# Reading a nanobody interface around a helical tryptophan

A tryptophan on a helix is the landmark of this binding site: broad, aromatic, and bordered by small alanines, a leucine and a phenylalanine. It belongs to a nucleotidyltransferase from *Methylobacterium*, and the binder is a nanobody. Everything below, structures and outcomes alike, is computed; nothing has been measured in an assay.

Target sequence: MSAETAIEILDSTFDLFKAMGSGIDLDLQWLEIAKRLQRVRAEARWSADLDFIAVKLKAHAAFYAGTYRRPSGPEPIDAAMARHLDEVVRHYSLLRAHLEQQLPAR

Starting nanobody: EVKLVESGGGLVQPGGSLRLSCAASGSTFSDLYMGWYRQTPGKQRDLVADIGNGGSTDYGDSVKGRFTISRDNTKNTVYLQMNSLKPEDTAVYYCYGFDSYGDDYWGQGTQVTVSS

Residues are numbered sequentially along each chain, not by an antibody scheme. The landmark is the target's W30. In the starting model, the binder's Y33 (CDR1) lies against W30, A59, A62 and F63. Two CDR2 acids, D50 and D58, form salt bridges with the target's K58. In CDR3, F98 covers K56, A59, H60 and F63, while Y96 meets F52.

Each trial alters the baseline, the best design so far. A favored replacement joins the baseline; any other is dropped.

## The F63 edge and the W30 face

Trial 1 is S100->M in CDR3. The binder's S100 touches the target's F63, and its backbone hydrogen-bonds to R83. The replacement is disfavored by the calculation. M100 keeps both contacts, so the listed interactions do not explain the loss.

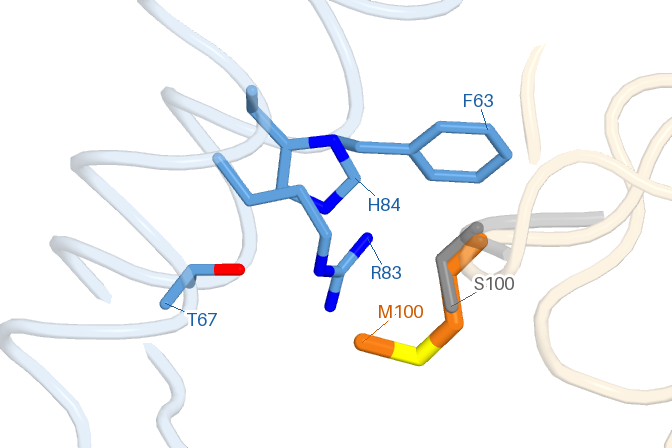
Close-up of S100->M near the target's F63 and R83, with the old side chain in gray, the new one in orange and the target's residues in blue. Throughout, dashed lines are the polar contacts of just the one model drawn; some don't hold up in repeat predictions, and the text doesn't count them.

Trial 2 is G52->N in CDR2. G52 has no steady contact with the target. The calculation favors this replacement, and N52 enters the baseline. The new side chain touches W30 and A62, and the neighboring S56 now reaches L31 as well. Glycine has no side chain to offer, so the added contact is a likely source of the predicted gain.

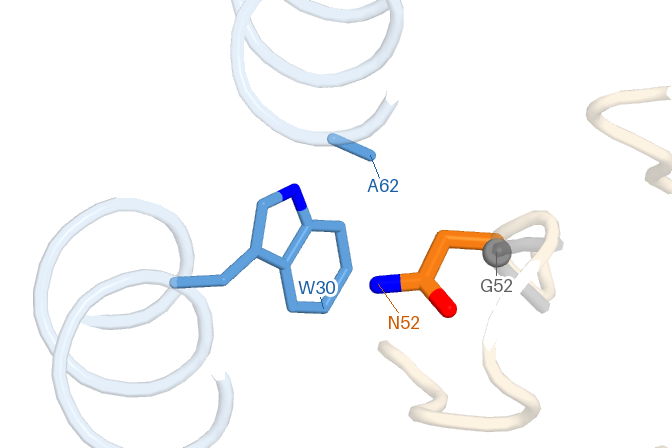
Close-up of G52->N with the target's W30 and A62.

Trial 3 pairs N52->D with S100->D. In the baseline, N52 touches W30 and A62, while S100 has its F63 contact and backbone bond to R83. The pair brings a large predicted loss. D52 keeps A62 but not W30, and D100 keeps both of its contacts. Elsewhere, Y33 loses W30, Y37 loses F52 and S56 loses L31. Aspartate is close to asparagine in size but charged, which may suit the W30 surface poorly; the pairing leaves the blame unassigned.

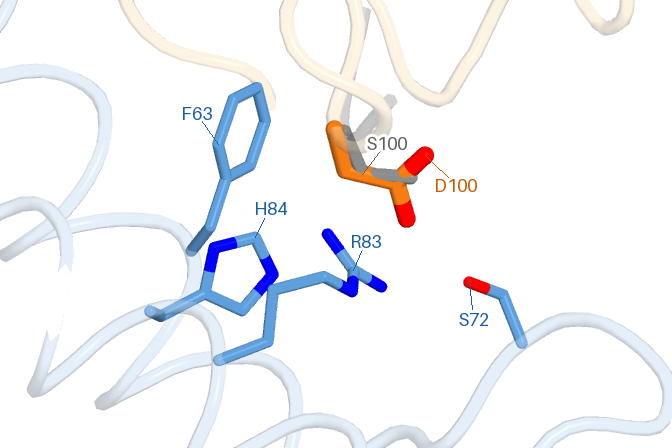
Close-up of S100->D with the target's F63, S72, R83 and H84.

## The polar rim at Q38 and K58

Trial 4 pairs N53->S with D58->G, both in CDR2. N53 touches F63; D58 sits against A34 and forms a salt bridge with K58. The double variant is expected to be a much weaker binder. S53 only grazes F63, and G58 has just a slight contact with W30. The backbone bond from Y59 to Q38 also disappears, though D31 gains a hydrogen bond to S72. Glycine cannot answer the charge on K58, a plausible part of the loss.

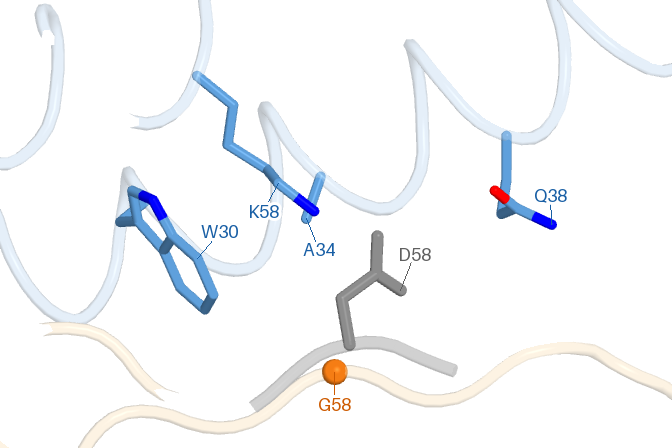
Close-up of D58->G with the target's W30, A34, Q38 and K58.

Trial 5 pairs D58->E with Y59->W. D58 has the contacts just described, and the backbone of Y59 hydrogen-bonds to Q38. This pair, too, is disfavored, by a plain margin. E58 still touches A34 but no longer bridges to K58, while W59 keeps the backbone bond. Glutamate carries the same charge on a longer side chain, so length may matter here.

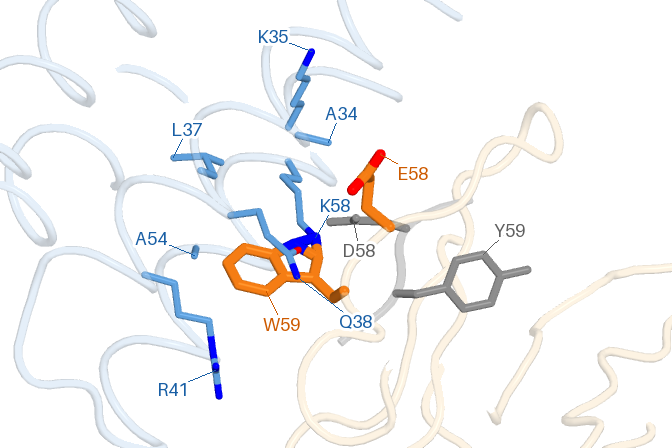
Close-up of D58->E and Y59->W with target residues including A34, Q38 and K58.

## Around W30 and L31

Trial 6 is S56->Y in CDR2. S56 touches W30 and L31. The calculation disfavors the replacement strongly. The model does not settle on a dependable placement for the variant, so there are no new contacts to read and the cause stays open.

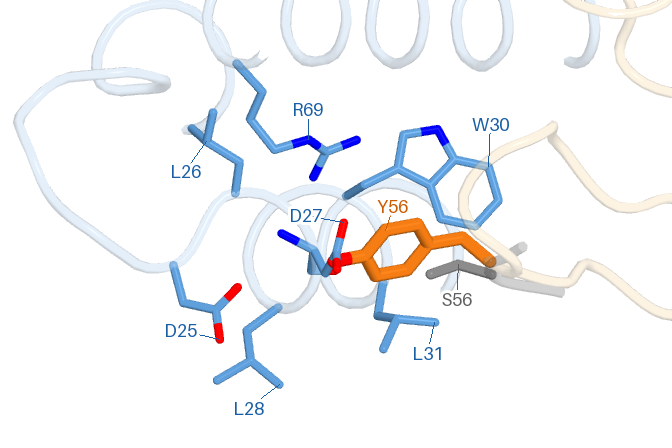
Close-up of S56->Y, with the variant laid onto the earlier design's pose, near the target's D27, W30 and L31.

Trial 7 is N52->F. N52 contributes its contacts with W30 and A62. A large predicted loss follows, again without a trustworthy pose. Phenylalanine is bulkier than asparagine and lacks its polar group; either difference could be at fault.

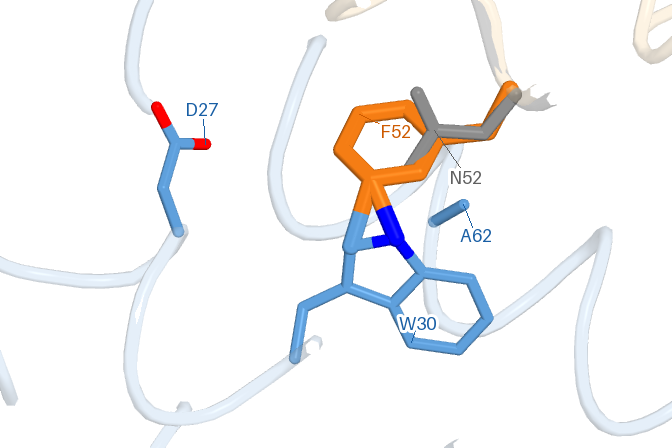
Close-up of N52->F with the target's D27, W30 and A62.

Trial 8 pairs Y33->W with N52->W. Y33 now spans W30, K58, A59, A62 and F63, beside N52 on W30 and A62. The pair is expected to be a far weaker binder, and its position on the target is uncertain. Bulk at position 52 is a reasonable suspect, given N52->F, but the share owed to W33 is unknown.

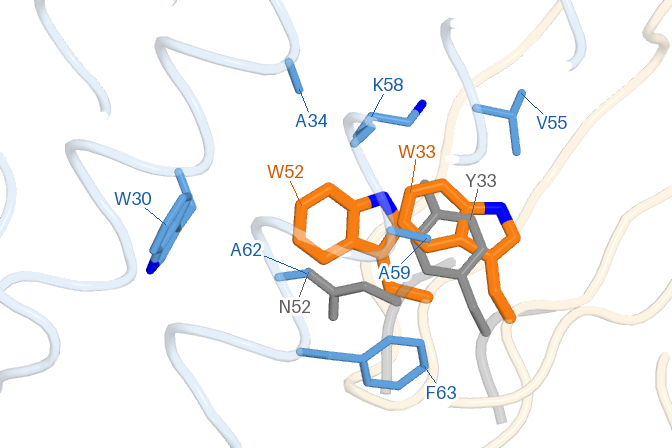
Close-up of Y33->W and N52->W with target residues including W30, K58, A62 and F63.

## From the R83 edge to CDR1

Trial 9 is S100->A. S100 still offers its F63 contact and backbone bond to R83. Small as the change is, the predicted loss is large. A100 retains both contacts; the one recorded casualty is Y37's contact with F52. Alanine lacks serine's hydroxyl, but the contacts do not show why that should cost so much.

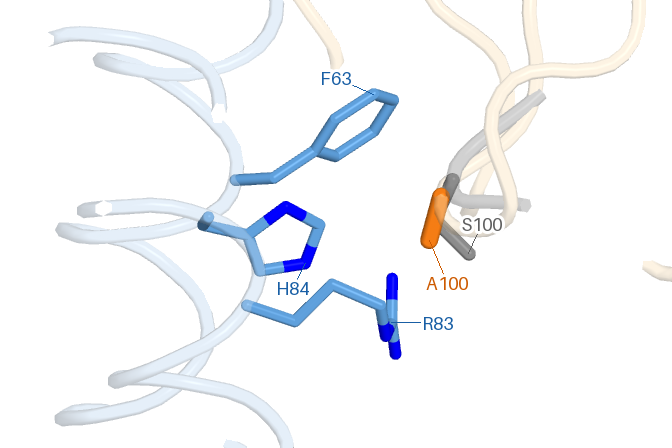
Close-up of S100->A with the target's F63, R83 and H84.

Trial 10 pairs N53->R with Y101->N. N53 touches F63, and Y101, in CDR3, lies against R83. The calculation disfavors the pair by a wide margin, and neither new side chain can be placed reliably. One replacement adds bulk and positive charge, the other removes an aromatic ring; the trial cannot separate them.

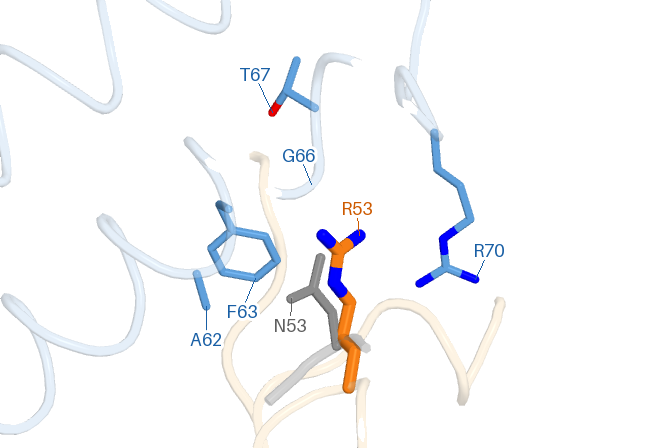
Close-up of N53->R with target residues including A62, F63 and R70.

Trial 11 is D31->P in CDR1. D31 makes only light contact with F63 and R70. Even so, the variant is predicted to bind much more weakly, and its pose is unreliable. Proline gives up a negative charge near the positive R70, which may contribute.

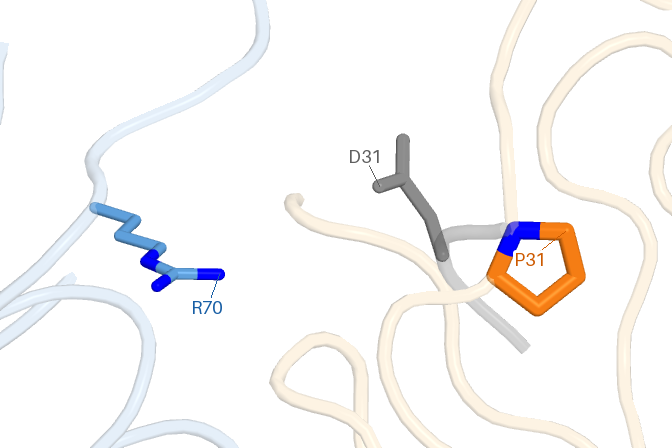
Close-up of D31->P with the target's R70.

Trial 12 is Y33->R. Y33 has its broad contact with W30, K58, A59, A62 and F63. Here the predicted loss is again large, with no dependable interface to inspect. Arginine swaps an aromatic ring for a positive charge beside K58, an unpromising exchange on this surface.

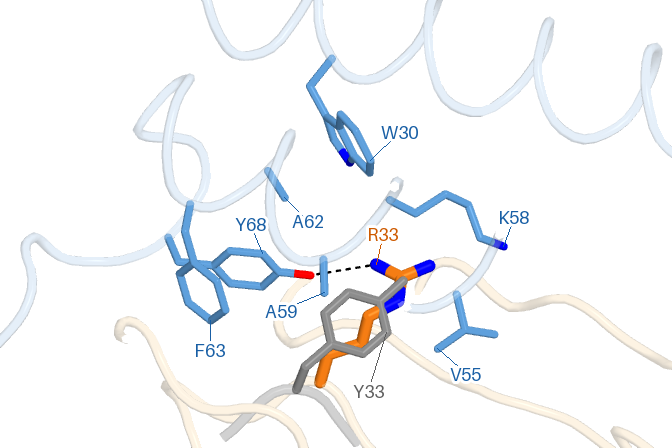
Close-up of Y33->R with target residues including W30, K58, A59, A62 and F63.

## The F52 and V55 patch

Trial 13 pairs N52->D with Y96->F. N52 touches W30 and A62, and Y96, in CDR3, touches F52. The outcome is a predicted loss of plain size. D52 again keeps A62 without W30, and F96 meets V55 instead of F52. Around them, R45 gains A48 and F98 gains V55, while Q44 loses A48, S56 loses L31 and D58 loses A34. The charge on D52 may again be unwelcome near W30, but F96 could share the cost.

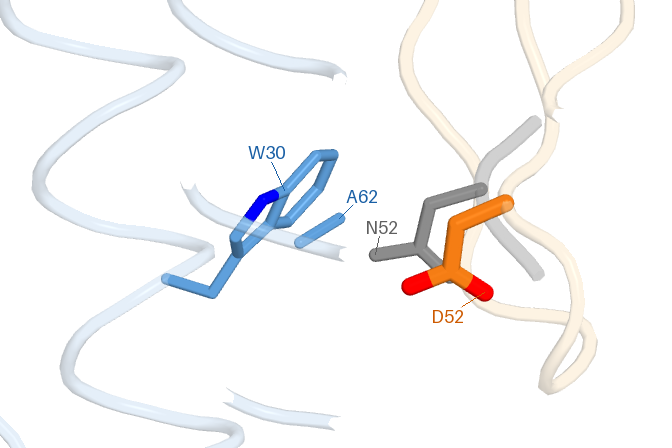
Close-up of N52->D with the target's W30 and A62.

Trial 14 is Y96->D. Y96 offers F52 an aromatic ring. The calculation disfavors the replacement heavily and gives no reliable pose. A charged acid is a poor match for a phenylalanine, which probably accounts for some of the loss.

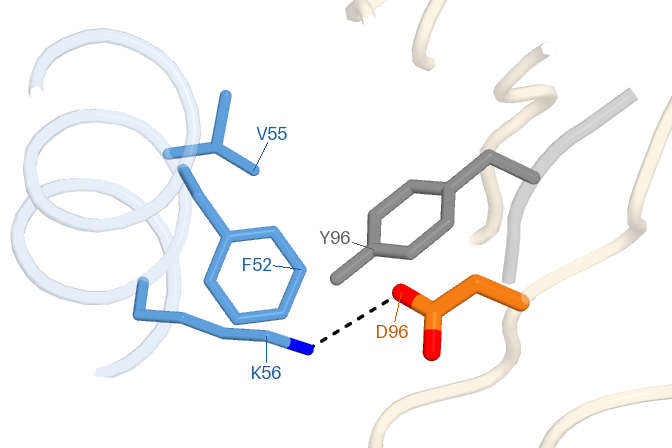
Close-up of Y96->D with the target's F52, V55 and K56.

## K58 and the CDR3 aromatic

Trial 15 pairs N52->L with D58->I. N52 touches W30 and A62; D58 touches A34 and bridges to K58. The pair is expected to be a far weaker binder, with its placement unresolved. Isoleucine has no charge to offer K58, one likely cost, though L52 may add its own.

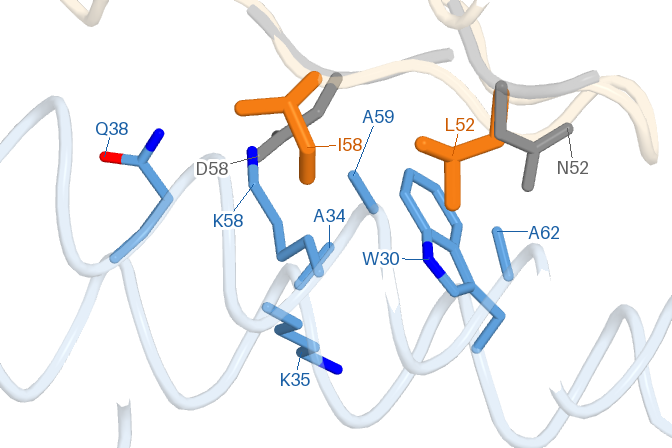
Close-up of N52->L and D58->I, with the variant laid onto the earlier design's pose, near target residues including W30, A34, K58 and A62.

Trial 16 pairs F98->V with D99->T, both in CDR3. F98 covers K56, A59, H60 and F63, while D99 merely brushes F63. The pair is disfavored, by a plain rather than a large margin. V98 keeps K56 and A59 but gives up H60 and F63; T99 still brushes F63. Y96 shifts from F52 to V55, and Y37 loses F52. Valine is smaller than phenylalanine and not aromatic, which fits the reduced coverage.

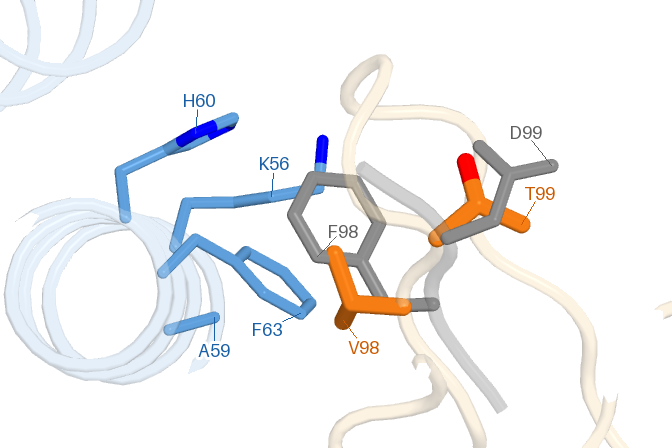
Close-up of F98->V and D99->T with the target's K56, A59, H60 and F63.

## CDR2 from D27 to K58

Trial 17 pairs N52->D with G54->K. N52 holds W30 and A62, and G54 has no steady contact. A large predicted loss results, and the pose cannot be trusted. D52 has now accompanied three losses, each time with a different partner, so suspicion grows without proof. The effect of K54 is not isolated.

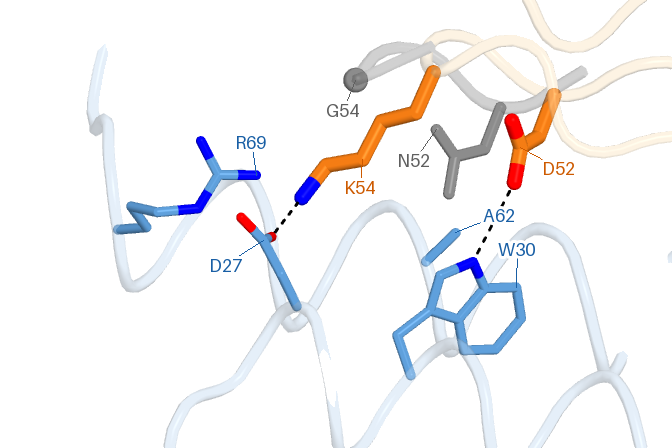
Close-up of N52->D and G54->K with the target's D27, W30, A62 and R69.

Trial 18 pairs S56->Y with Y59->E. S56 touches W30 and L31, and the backbone of Y59 hydrogen-bonds to Q38. The calculation favors the pair, and both replacements enter the baseline. Y56 now hydrogen-bonds to D27 and lies against D27, W30 and L31; E59 keeps the backbone bond to Q38. An aromatic, polar side chain plausibly suits this spot. Yet S56->Y alone, on the same baseline, is heavily disfavored, so the gain depends on E59 being there too. The contacts do not reveal why, and E59 alone is untested.

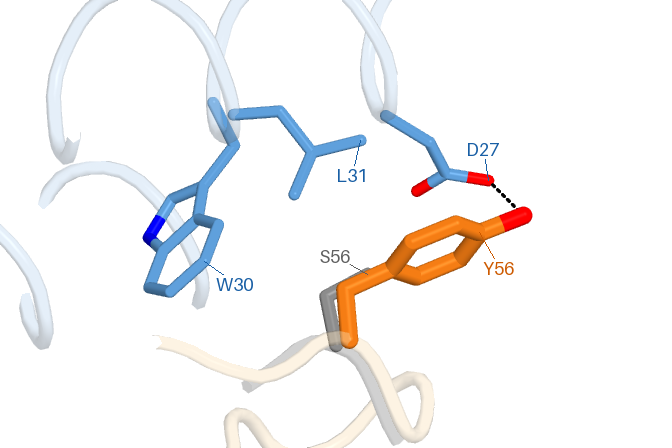
Close-up of S56->Y with the target's D27, W30 and L31.

Trial 19 pairs D31->F with D50->E. D31 lightly touches F63, and D50 forms a salt bridge with K58. The pair is strongly disfavored, and no trustworthy pose emerges. E50 preserves the charge but lengthens the side chain, while F31 discards a charge; which matters more is unknown.

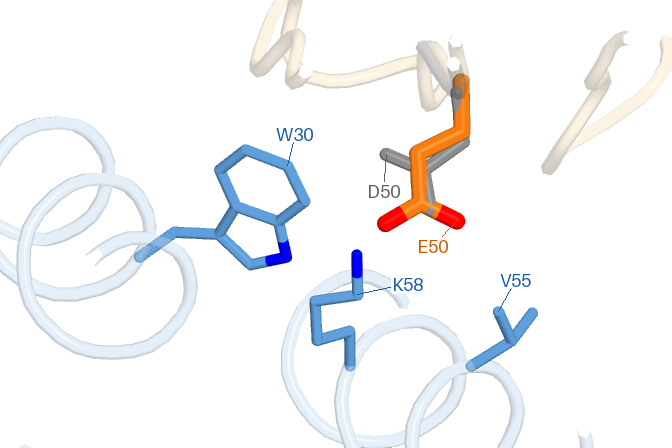
Close-up of D50->E, with the variant laid onto the earlier design's pose, near the target's W30, V55 and K58.

The overall best is therefore the design from trial 18, which carries G52->N, S56->Y and Y59->E. It is predicted to be a far stronger binder than the start, with moderate confidence in its modelled interface.

Final nanobody: EVKLVESGGGLVQPGGSLRLSCAASGSTFSDLYMGWYRQTPGKQRDLVADINNGGYTDEGDSVKGRFTISRDNTKNTVYLQMNSLKPEDTAVYYCYGFDSYGDDYWGQGTQVTVSS

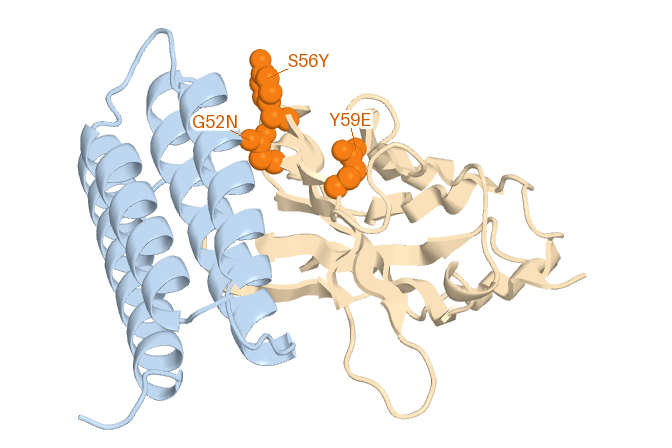
The whole final complex, with the target in pale blue, the binder in pale orange and the side chains that differ from the start as orange spheres.

## What this target wants from a binder

The predictions favor a CDR2 that meets W30 with side chains of the right size and polarity. At position 52, asparagine is preferred to glycine. Phenylalanine fares far worse, and the pairs containing tryptophan, leucine or aspartate all lose. At position 56, tyrosine reaches D27, W30 and L31, but the predictions support it only together with E59.

K58 calls for negative charge at the right reach. D58 bridges to it, and every pair replacing D58, whether with glycine, glutamate or isoleucine, is disfavored. D50 makes a second bridge; its one test, as glutamate, is clouded by a partner. Avoid positive charge at position 33, where tyrosine spans W30 to F63 and arginine does badly.

In CDR3, the predictions favor aromatics: Y96 near F52, where aspartate is a poor substitute, and F98 over K56, A59, H60 and F63, though valine was tried there only in a pair. S100 is best left as serine, since methionine and alanine each lose alone despite keeping its contacts. D31 also merits caution: its contact is light, yet proline there is costly.

Some positions rest on contacts alone. Q44 hydrogen-bonds to the backbone of A48, L47 meets V55, W106 meets F52 and D104 bridges to K56, but none was varied. One blemish remains: the binder's D46 sits near the target's D51, two like charges that may repel.